# Substitutions in a minibinder against a Spirochaetota nucleotidyltransferase domain

A proline sits in a target loop between a pair of leucines and a tyrosine, forming a hydrophobic strip just past two aspartates. The target is a polymerase beta nucleotidyltransferase domain-containing protein from Spirochaetota, and the binder is a 77-residue helical minibinder. All structures and verdicts on binding here are computed, not measured.

Target sequence: MKPKPDALDIGLGPGILQKLNGVFVAYEGIEAVVLYGSRAKGTYHAGSDIDITIKGEGITDSLVGKIGEDLDDLLLPYTFDISSWARIDNAELRGHIERVGIVIYQKS

Starting binder: SLKEELENLLAAFIKKVGRKALKKHTKEEKDKVFDEAEKNLYESFTTLMITAGAYSEELLEELRQKLEKFREEAMKQ

In silico complex, binder last:
């Protein structure tokens, strides 16, 4: 099992990161969740989005939408940008995620 | 700045909590929404101050006052 990132390194409290992972564990098809963008690069501010992409089987637009609703219901003061890794066609975005991406959840 | 970051977090809180709390029918249900969301906001702001090495009692008090005012106004609705 790979160690999870320190929550302070990405600008989130340890309780916040745990709440995010509580959502992901409910979805059998999620194999991993990868954080990217300013939080992964360490250039974030408090208002920065939480940019994540989901790796796994059957990560459809409908499932991404449902995951987004569950995250919104946590009542956290953050905005989430959620995508399916398999559906990202933009080569620049894929390259960015590969360079700076941080796995914040891994199915055991 | 920390002040700008407080305002950004508060704006996100207001958007989510105002919408969610207004859907509830009872004071008790609304209080649950505010209690949980405020706890999360305090954790986020405290984490930010610790990470920045810039703990500020003044900004924390300012946050508390704005949350109290927002909650009072929302509960009157």
């Amino acid at each position: 099992m790979k160690p999870k990132p320190d929550a302070l390194d990405i600008g989130l409290g340890p309780g916040i990161l745990q709440k995010l992972n509580g959502v992901f564990v409910a979805y059998e098809g999620i194999e991993a969740v990868v954080l990217y963008g300013s939080r992964a690069k360490g250039t974030y501010h408090a208002g920065s989005d939480i940019d994540i992409t989901i790796k796994g089987e059957g990560i459809t637009d409908s499932l991404v939408g449902k995951i987004g609703e569950d995250l919104d219901d946590l009542l956290l003061p953050y905005t989430f940008d959620i995508s399916s890794w398999a559906r990202i066609d933009n080569a620049e975005l894929r390259g960015h995620i590969e360079r700076v991406g941080i796995v914040i959840y891994q199915k055991s | 700045s920390l002040k700008e970051e407080l305002e950004n977090l508060l704006a996100a809180f207001i958007k989510k909590v105002g919408r969610k709390a207004l859907k509830k029918h009872t004071k008790e249900e609304k209080d649950k929404v505010f209690d949980e969301a405020e706890k999360n906001l305090y954790e986020s702001f405290t984490t930010l101050m610790i990470t920045a090495g810039a703990y500020s009692e003044e900004l924390l008090e300012e946050l508390r006052q704005k949350l109290e005012k927002f909650r009072e106004e929302a509960m009157k609705q």

The strip runs from target Leu75 to Tyr78, and binder helices 1 and 2 both touch it. Each mutant is built on and compared with the reference, meaning the best design so far.

## 1. A37I

Binder Ala37, in helix 2, only grazes target Leu75. With isoleucine, the design ranks about the same, so alanine stays. Ile37 packs against Leu75 and binder Phe13 joins the strip, but binder Leu9, Ala12 and Glu36 lose contacts there, which may offset the gains.

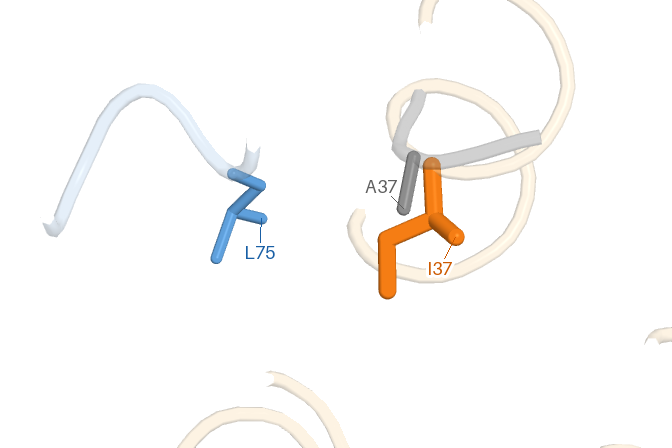
A37I beside target Leu75, with the old side chain in gray, the new one in orange and the target in blue. These views use one predicted model apiece and draw its polar contacts as dashes; the description keeps to bonds found in a majority of the models.

## 2. E5K

Binder Glu5, early in helix 1, rests against target His45 and Ala46 and hydrogen-bonds to the Ala46 backbone. Reversing its charge leaves predicted affinity essentially unchanged, and the reference stands. Lys5 makes no lasting target contact, suggesting that the glutamate's interactions are dispensable or compensated elsewhere.

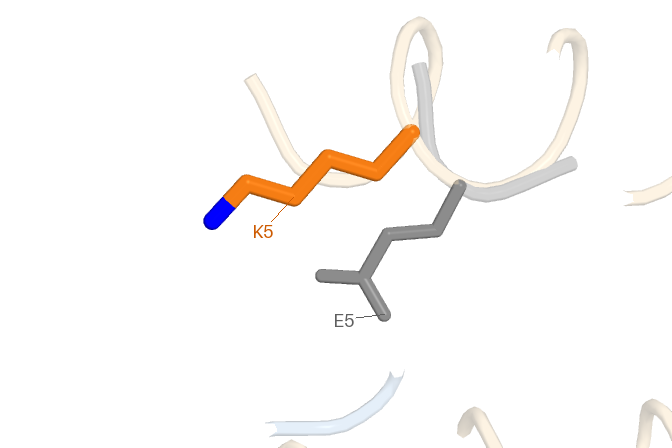
E5K, with the old binder laid onto the new pose and no target residue near enough to draw.

## 3. S44K

In helix 2, binder Ser44 touches and hydrogen-bonds to target Tyr78. The lysine mutant scores far below the reference and is dropped. It has no reliable modelled pose, so its contacts are unknown; a long, charged chain probably cannot fit where serine does.

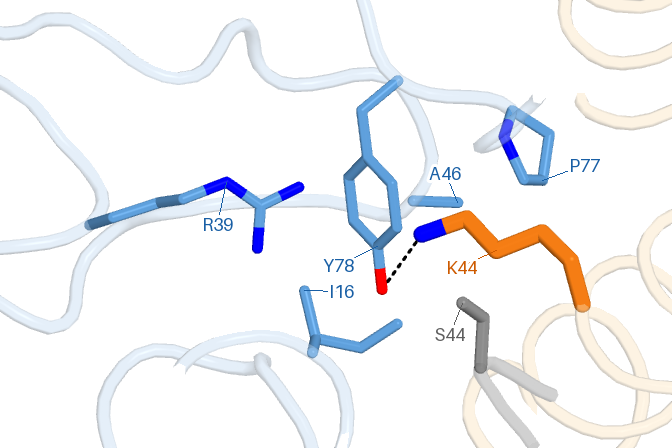
S44K among target Ile16, Arg39, Ala46, Pro77 and Tyr78.

## 4. K20H

Binder Lys20, in helix 1, forms salt bridges with target Asp72 and Asp73 and leans on Leu75. Predicted affinity increases with histidine, making this the new reference. His20 hydrogen-bonds to Asp72 and packs against Asp73 and Leu75, while binder Phe13 takes over packing on the strip from Leu9, Ala12 and Leu41. A compact polar ring may suit this boundary between acidic and hydrophobic surface better than a flexible lysine.

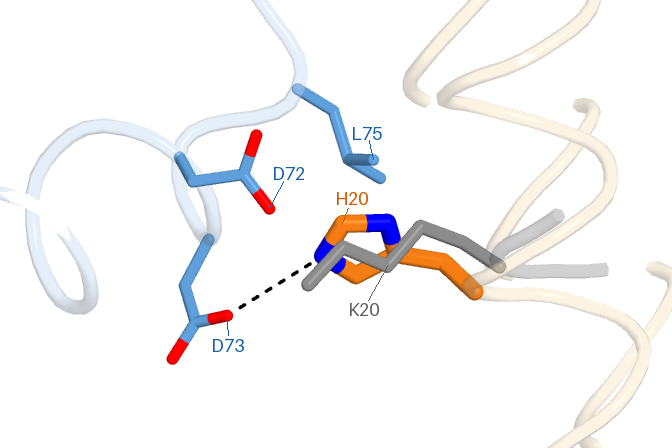
K20H with target Asp72, Asp73 and Leu75.

## 5. H20M

Methionine now replaces that histidine, which spans target Asp72, Asp73 and Leu75. The mutant ranks lower, so His20 remains. Met20 touches only Leu75, and the likely cost is leaving the aspartates without a polar partner at this position.

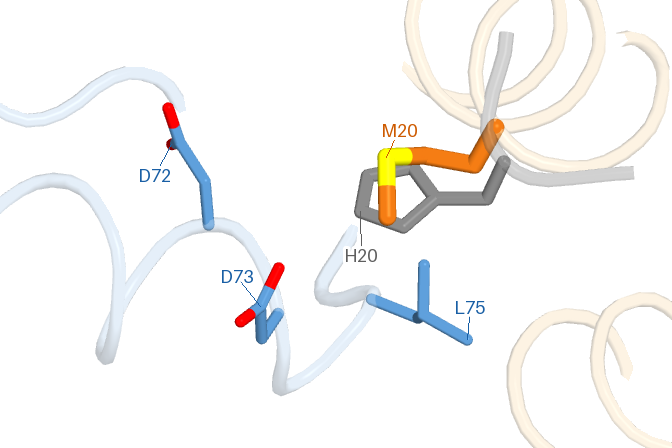
H20M with target Asp72, Asp73 and Leu75.

## 6. K16L

Binder Lys16, in helix 1, forms a salt bridge with target Asp72, lies against Leu75 and hydrogen-bonds to the backbone of Leu76 and Tyr78. Leucine scores level with the reference and is not adopted. Leu16 packs against Leu75 and Leu76, so hydrophobic contact apparently makes up for the lost polar bonds.

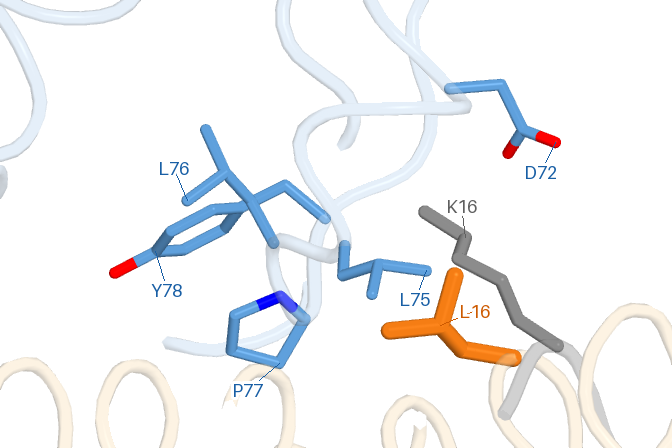
K16L with target Asp72 and Leu75 through Tyr78.

## 7. N40L

Binder Asn40, in helix 2, hydrogen-bonds to target Lys19 and the backbone of Leu74 and Leu75, and touches Leu76. With leucine, predicted affinity decreases, and the reference holds. Leu40 contacts target Gly15, Ile16, Lys19 and Leu76, but its side chain cannot hydrogen-bond, which probably leaves the target backbone unsatisfied.

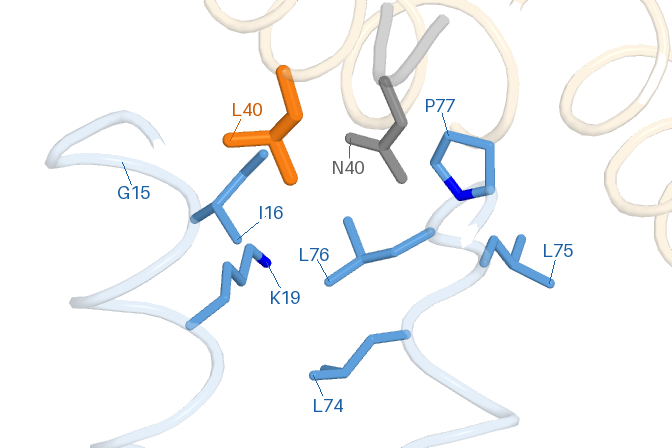
N40L with target Gly15, Ile16, Lys19 and Leu74 through Pro77.

## 8. N40A

Alanine takes the place of the same asparagine, which links target Lys19 and the backbone of Leu74 and Leu75. This mutant scores below the reference and is set aside. Ala40 merely brushes target Leu76. Since small and large nonpolar residues both fall short, lost hydrogen bonding seems a better explanation than size.

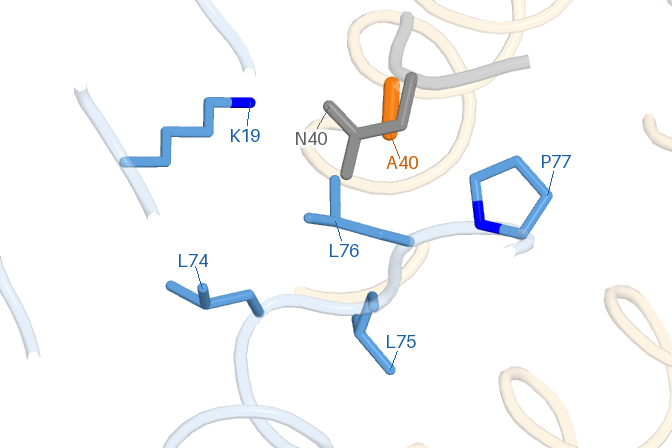
N40A with target Lys19 and Leu74 through Pro77.

## 9. N40S

Serine puts a short hydroxyl where the Asn40 amide meets target Lys19, Leu74 and Leu75. The ranking hardly moves, and Asn40 stays. Ser40 retains the hydrogen bond to the Leu75 backbone, which suggests that this is the bond that matters most here.

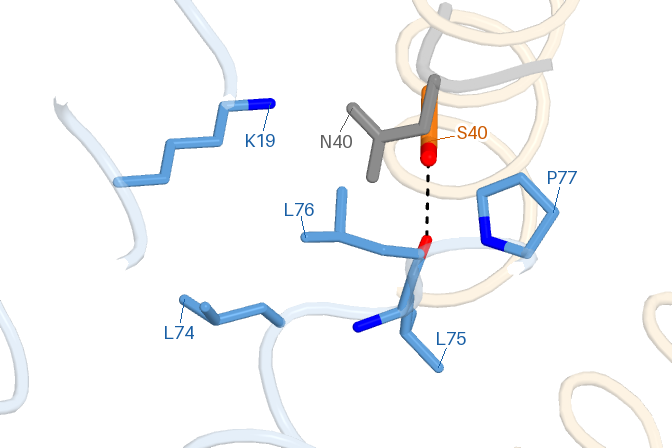
N40S with target Lys19 and Leu74 through Pro77.

## 10. N40Y

Tyrosine goes into the Asn40 site, between target Lys19 and the start of the strip. It ranks far lower and is discarded. No dependable binding pose emerges. Although tyrosine also carries a hydroxyl, its ring is presumably too large to sit so near the target backbone.

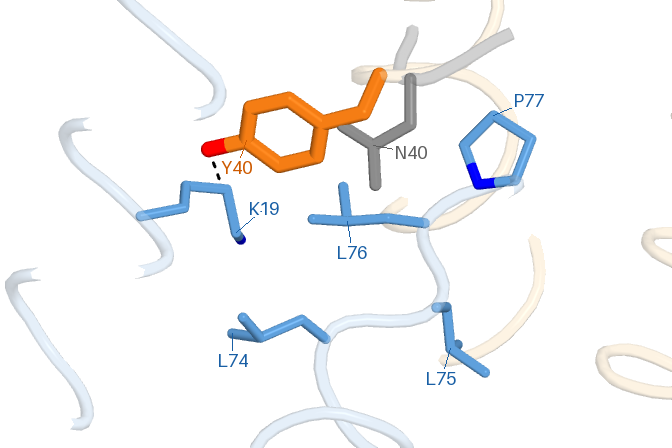
N40Y with target Lys19 and Leu74 through Pro77.

## 11. E36R

Binder Glu36, in helix 2, pairs with target Lys19 and touches Leu75. Arginine scores on a par with it, leaving the reference unchanged. Arg36 still touches Leu75 and hydrogen-bonds to the backbone of target Asp73 and Leu74. Binder Glu43 picks up the salt bridge to Lys19, which may explain why the charge reversal is tolerated.

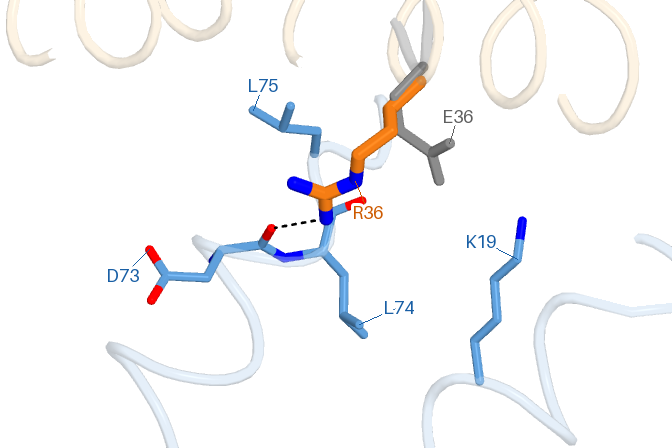
E36R with target Lys19, Asp73, Leu74 and Leu75.

## 12. N40K

Lysine replaces binder Asn40, the neutral partner of target Lys19 and the backbone of Leu74 and Leu75. Predicted affinity decreases sharply, so asparagine is retained. Lys40 bonds to the Leu74 backbone but not to that of Leu75, and its positive charge lies near Lys19. Repulsion likely compounds the missing bond.

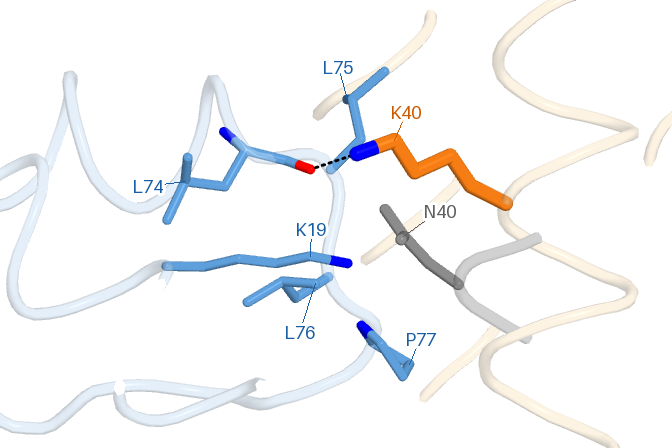
N40K with target Lys19 and Leu74 through Pro77.

## 13. K16M

Methionine is tried in place of binder Lys16, which reaches target Asp72, Leu75 and the strip's backbone. The two rank about equally, and lysine stays. Like leucine, Met16 lies against target Leu75 and Leu76, again suggesting that packing can stand in for polar bonds here.

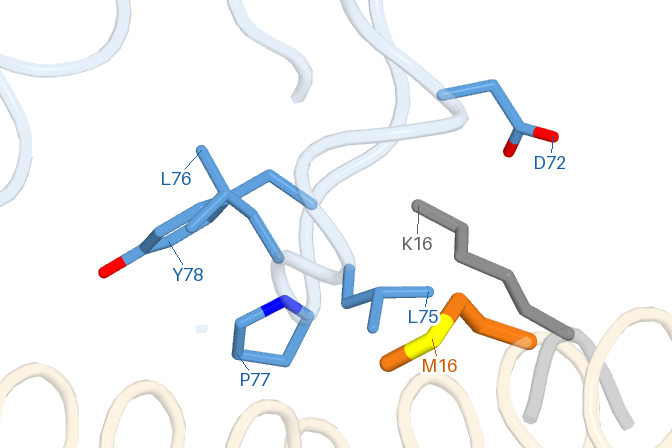
K16M with target Asp72 and Leu75 through Tyr78.

## 14. L48M

Binder Leu48, in helix 2, rests on target Ala46. The methionine mutant scores above the reference and replaces it. Met48 touches the same alanine, so its own contacts do not explain the gain. Its flexibility may let the helices settle differently: binder Leu9 and Ala12 regain target Pro77, binder Val33 meets Leu75, and binder Phe13 leaves the strip.

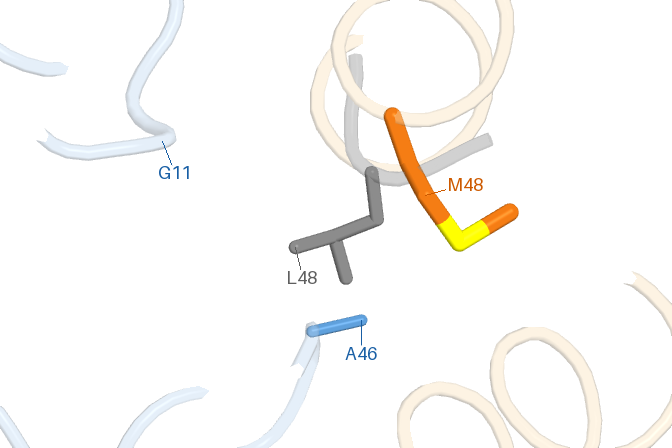
L48M with target Gly11 and Ala46.

## 15. N8E

Binder Asn8, in helix 1, makes only marginal contact with target His45 and Gly47. Glutamate ranks higher and is carried forward. Glu8 hydrogen-bonds to His45 and the Gly47 backbone and also packs against Gly47. Its extra length probably brings a good hydrogen-bond acceptor within reach of this loop.

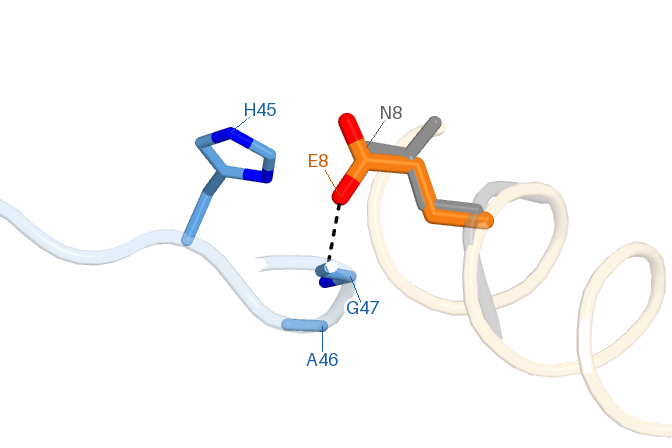
N8E with target His45, Ala46 and Gly47.

## 16. A37M

Binder Ala37, still just skimming target Leu75, becomes methionine. The result scores far below the reference and is not kept. Met37 finds no stable target contact, and binder Glu8 loses its hold on target His45 and Gly47, where binder Glu5 bonds instead. Such distant changes suggest that the long side chain shifts the whole binder, in a way the shorter isoleucine may avoid.

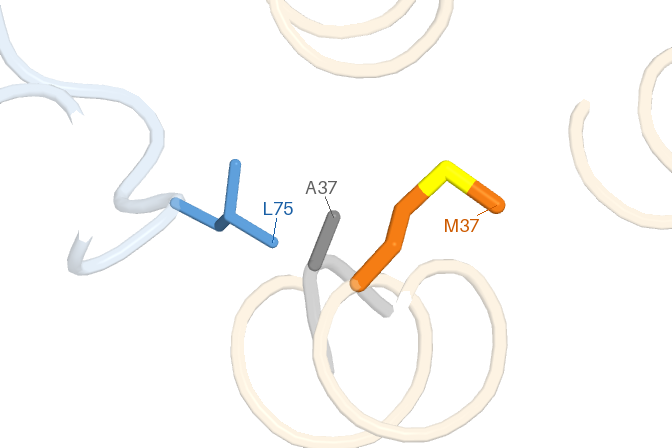
A37M beside target Leu75.

## 17. K16H

Histidine replaces binder Lys16 at its contacts with target Asp72, Leu75 and the backbone of Leu76 and Tyr78. Predicted affinity decreases greatly, and the reference stands. His16 hydrogen-bonds to Asp72 and the Tyr78 backbone, but the salt bridge, the Leu76 bond and the Leu75 packing are gone. It seems to offer neither lysine's full polar network nor the packing of leucine and methionine, though those were tested on an earlier reference.

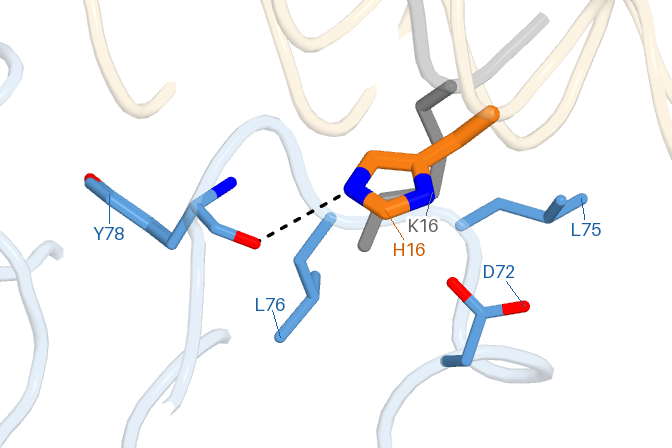
K16H with target Asp72, Leu75, Leu76 and Tyr78.

## What this target wants

The best design combines K20H, L48M and N8E. It ranks far higher than the start, and its interface is predicted with confidence.

Final binder: SLKEELEELLAAFIKKVGRHALKKHTKEEKDKVFDEAEKNLYESFTTMMITAGAYSEELLEELRQKLEKFREEAMKQ

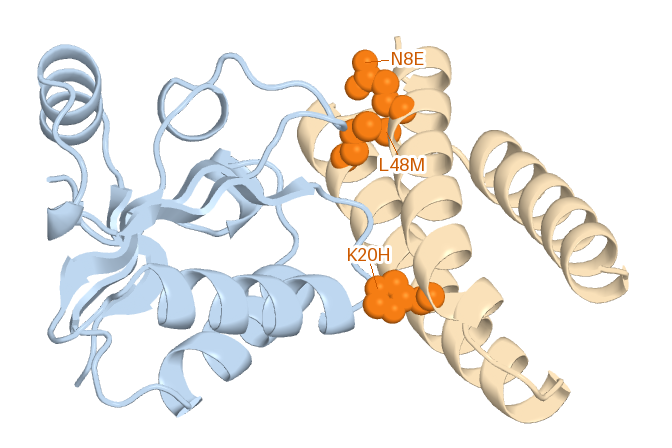
The final complex, with the target in pale blue, the binder in pale orange and the side chains that differ from the start as orange spheres.

The predictions favor a binder that covers the target's hydrophobic strip, here with Leu9, Ala12, Val33 and Leu41, while also satisfying its polar groups. In helix 2, that means a small hydrogen-bonding residue at position 40, asparagine or serine, for the target Leu75 backbone, and serine at 44 facing target Tyr78. At 48, methionine is preferred to leucine over target Ala46.

In helix 1, they favor histidine at 20 beside the target's aspartates and glutamate at 8 for target His45 and Gly47. Position 16 accepts lysine, leucine or methionine, while positions 5 and 36 each tolerate a charge reversal.

The predictions argue against nonpolar, bulky or positive side chains at binder position 40, lysine at 44, methionine at 20 or 37, and histidine at 16.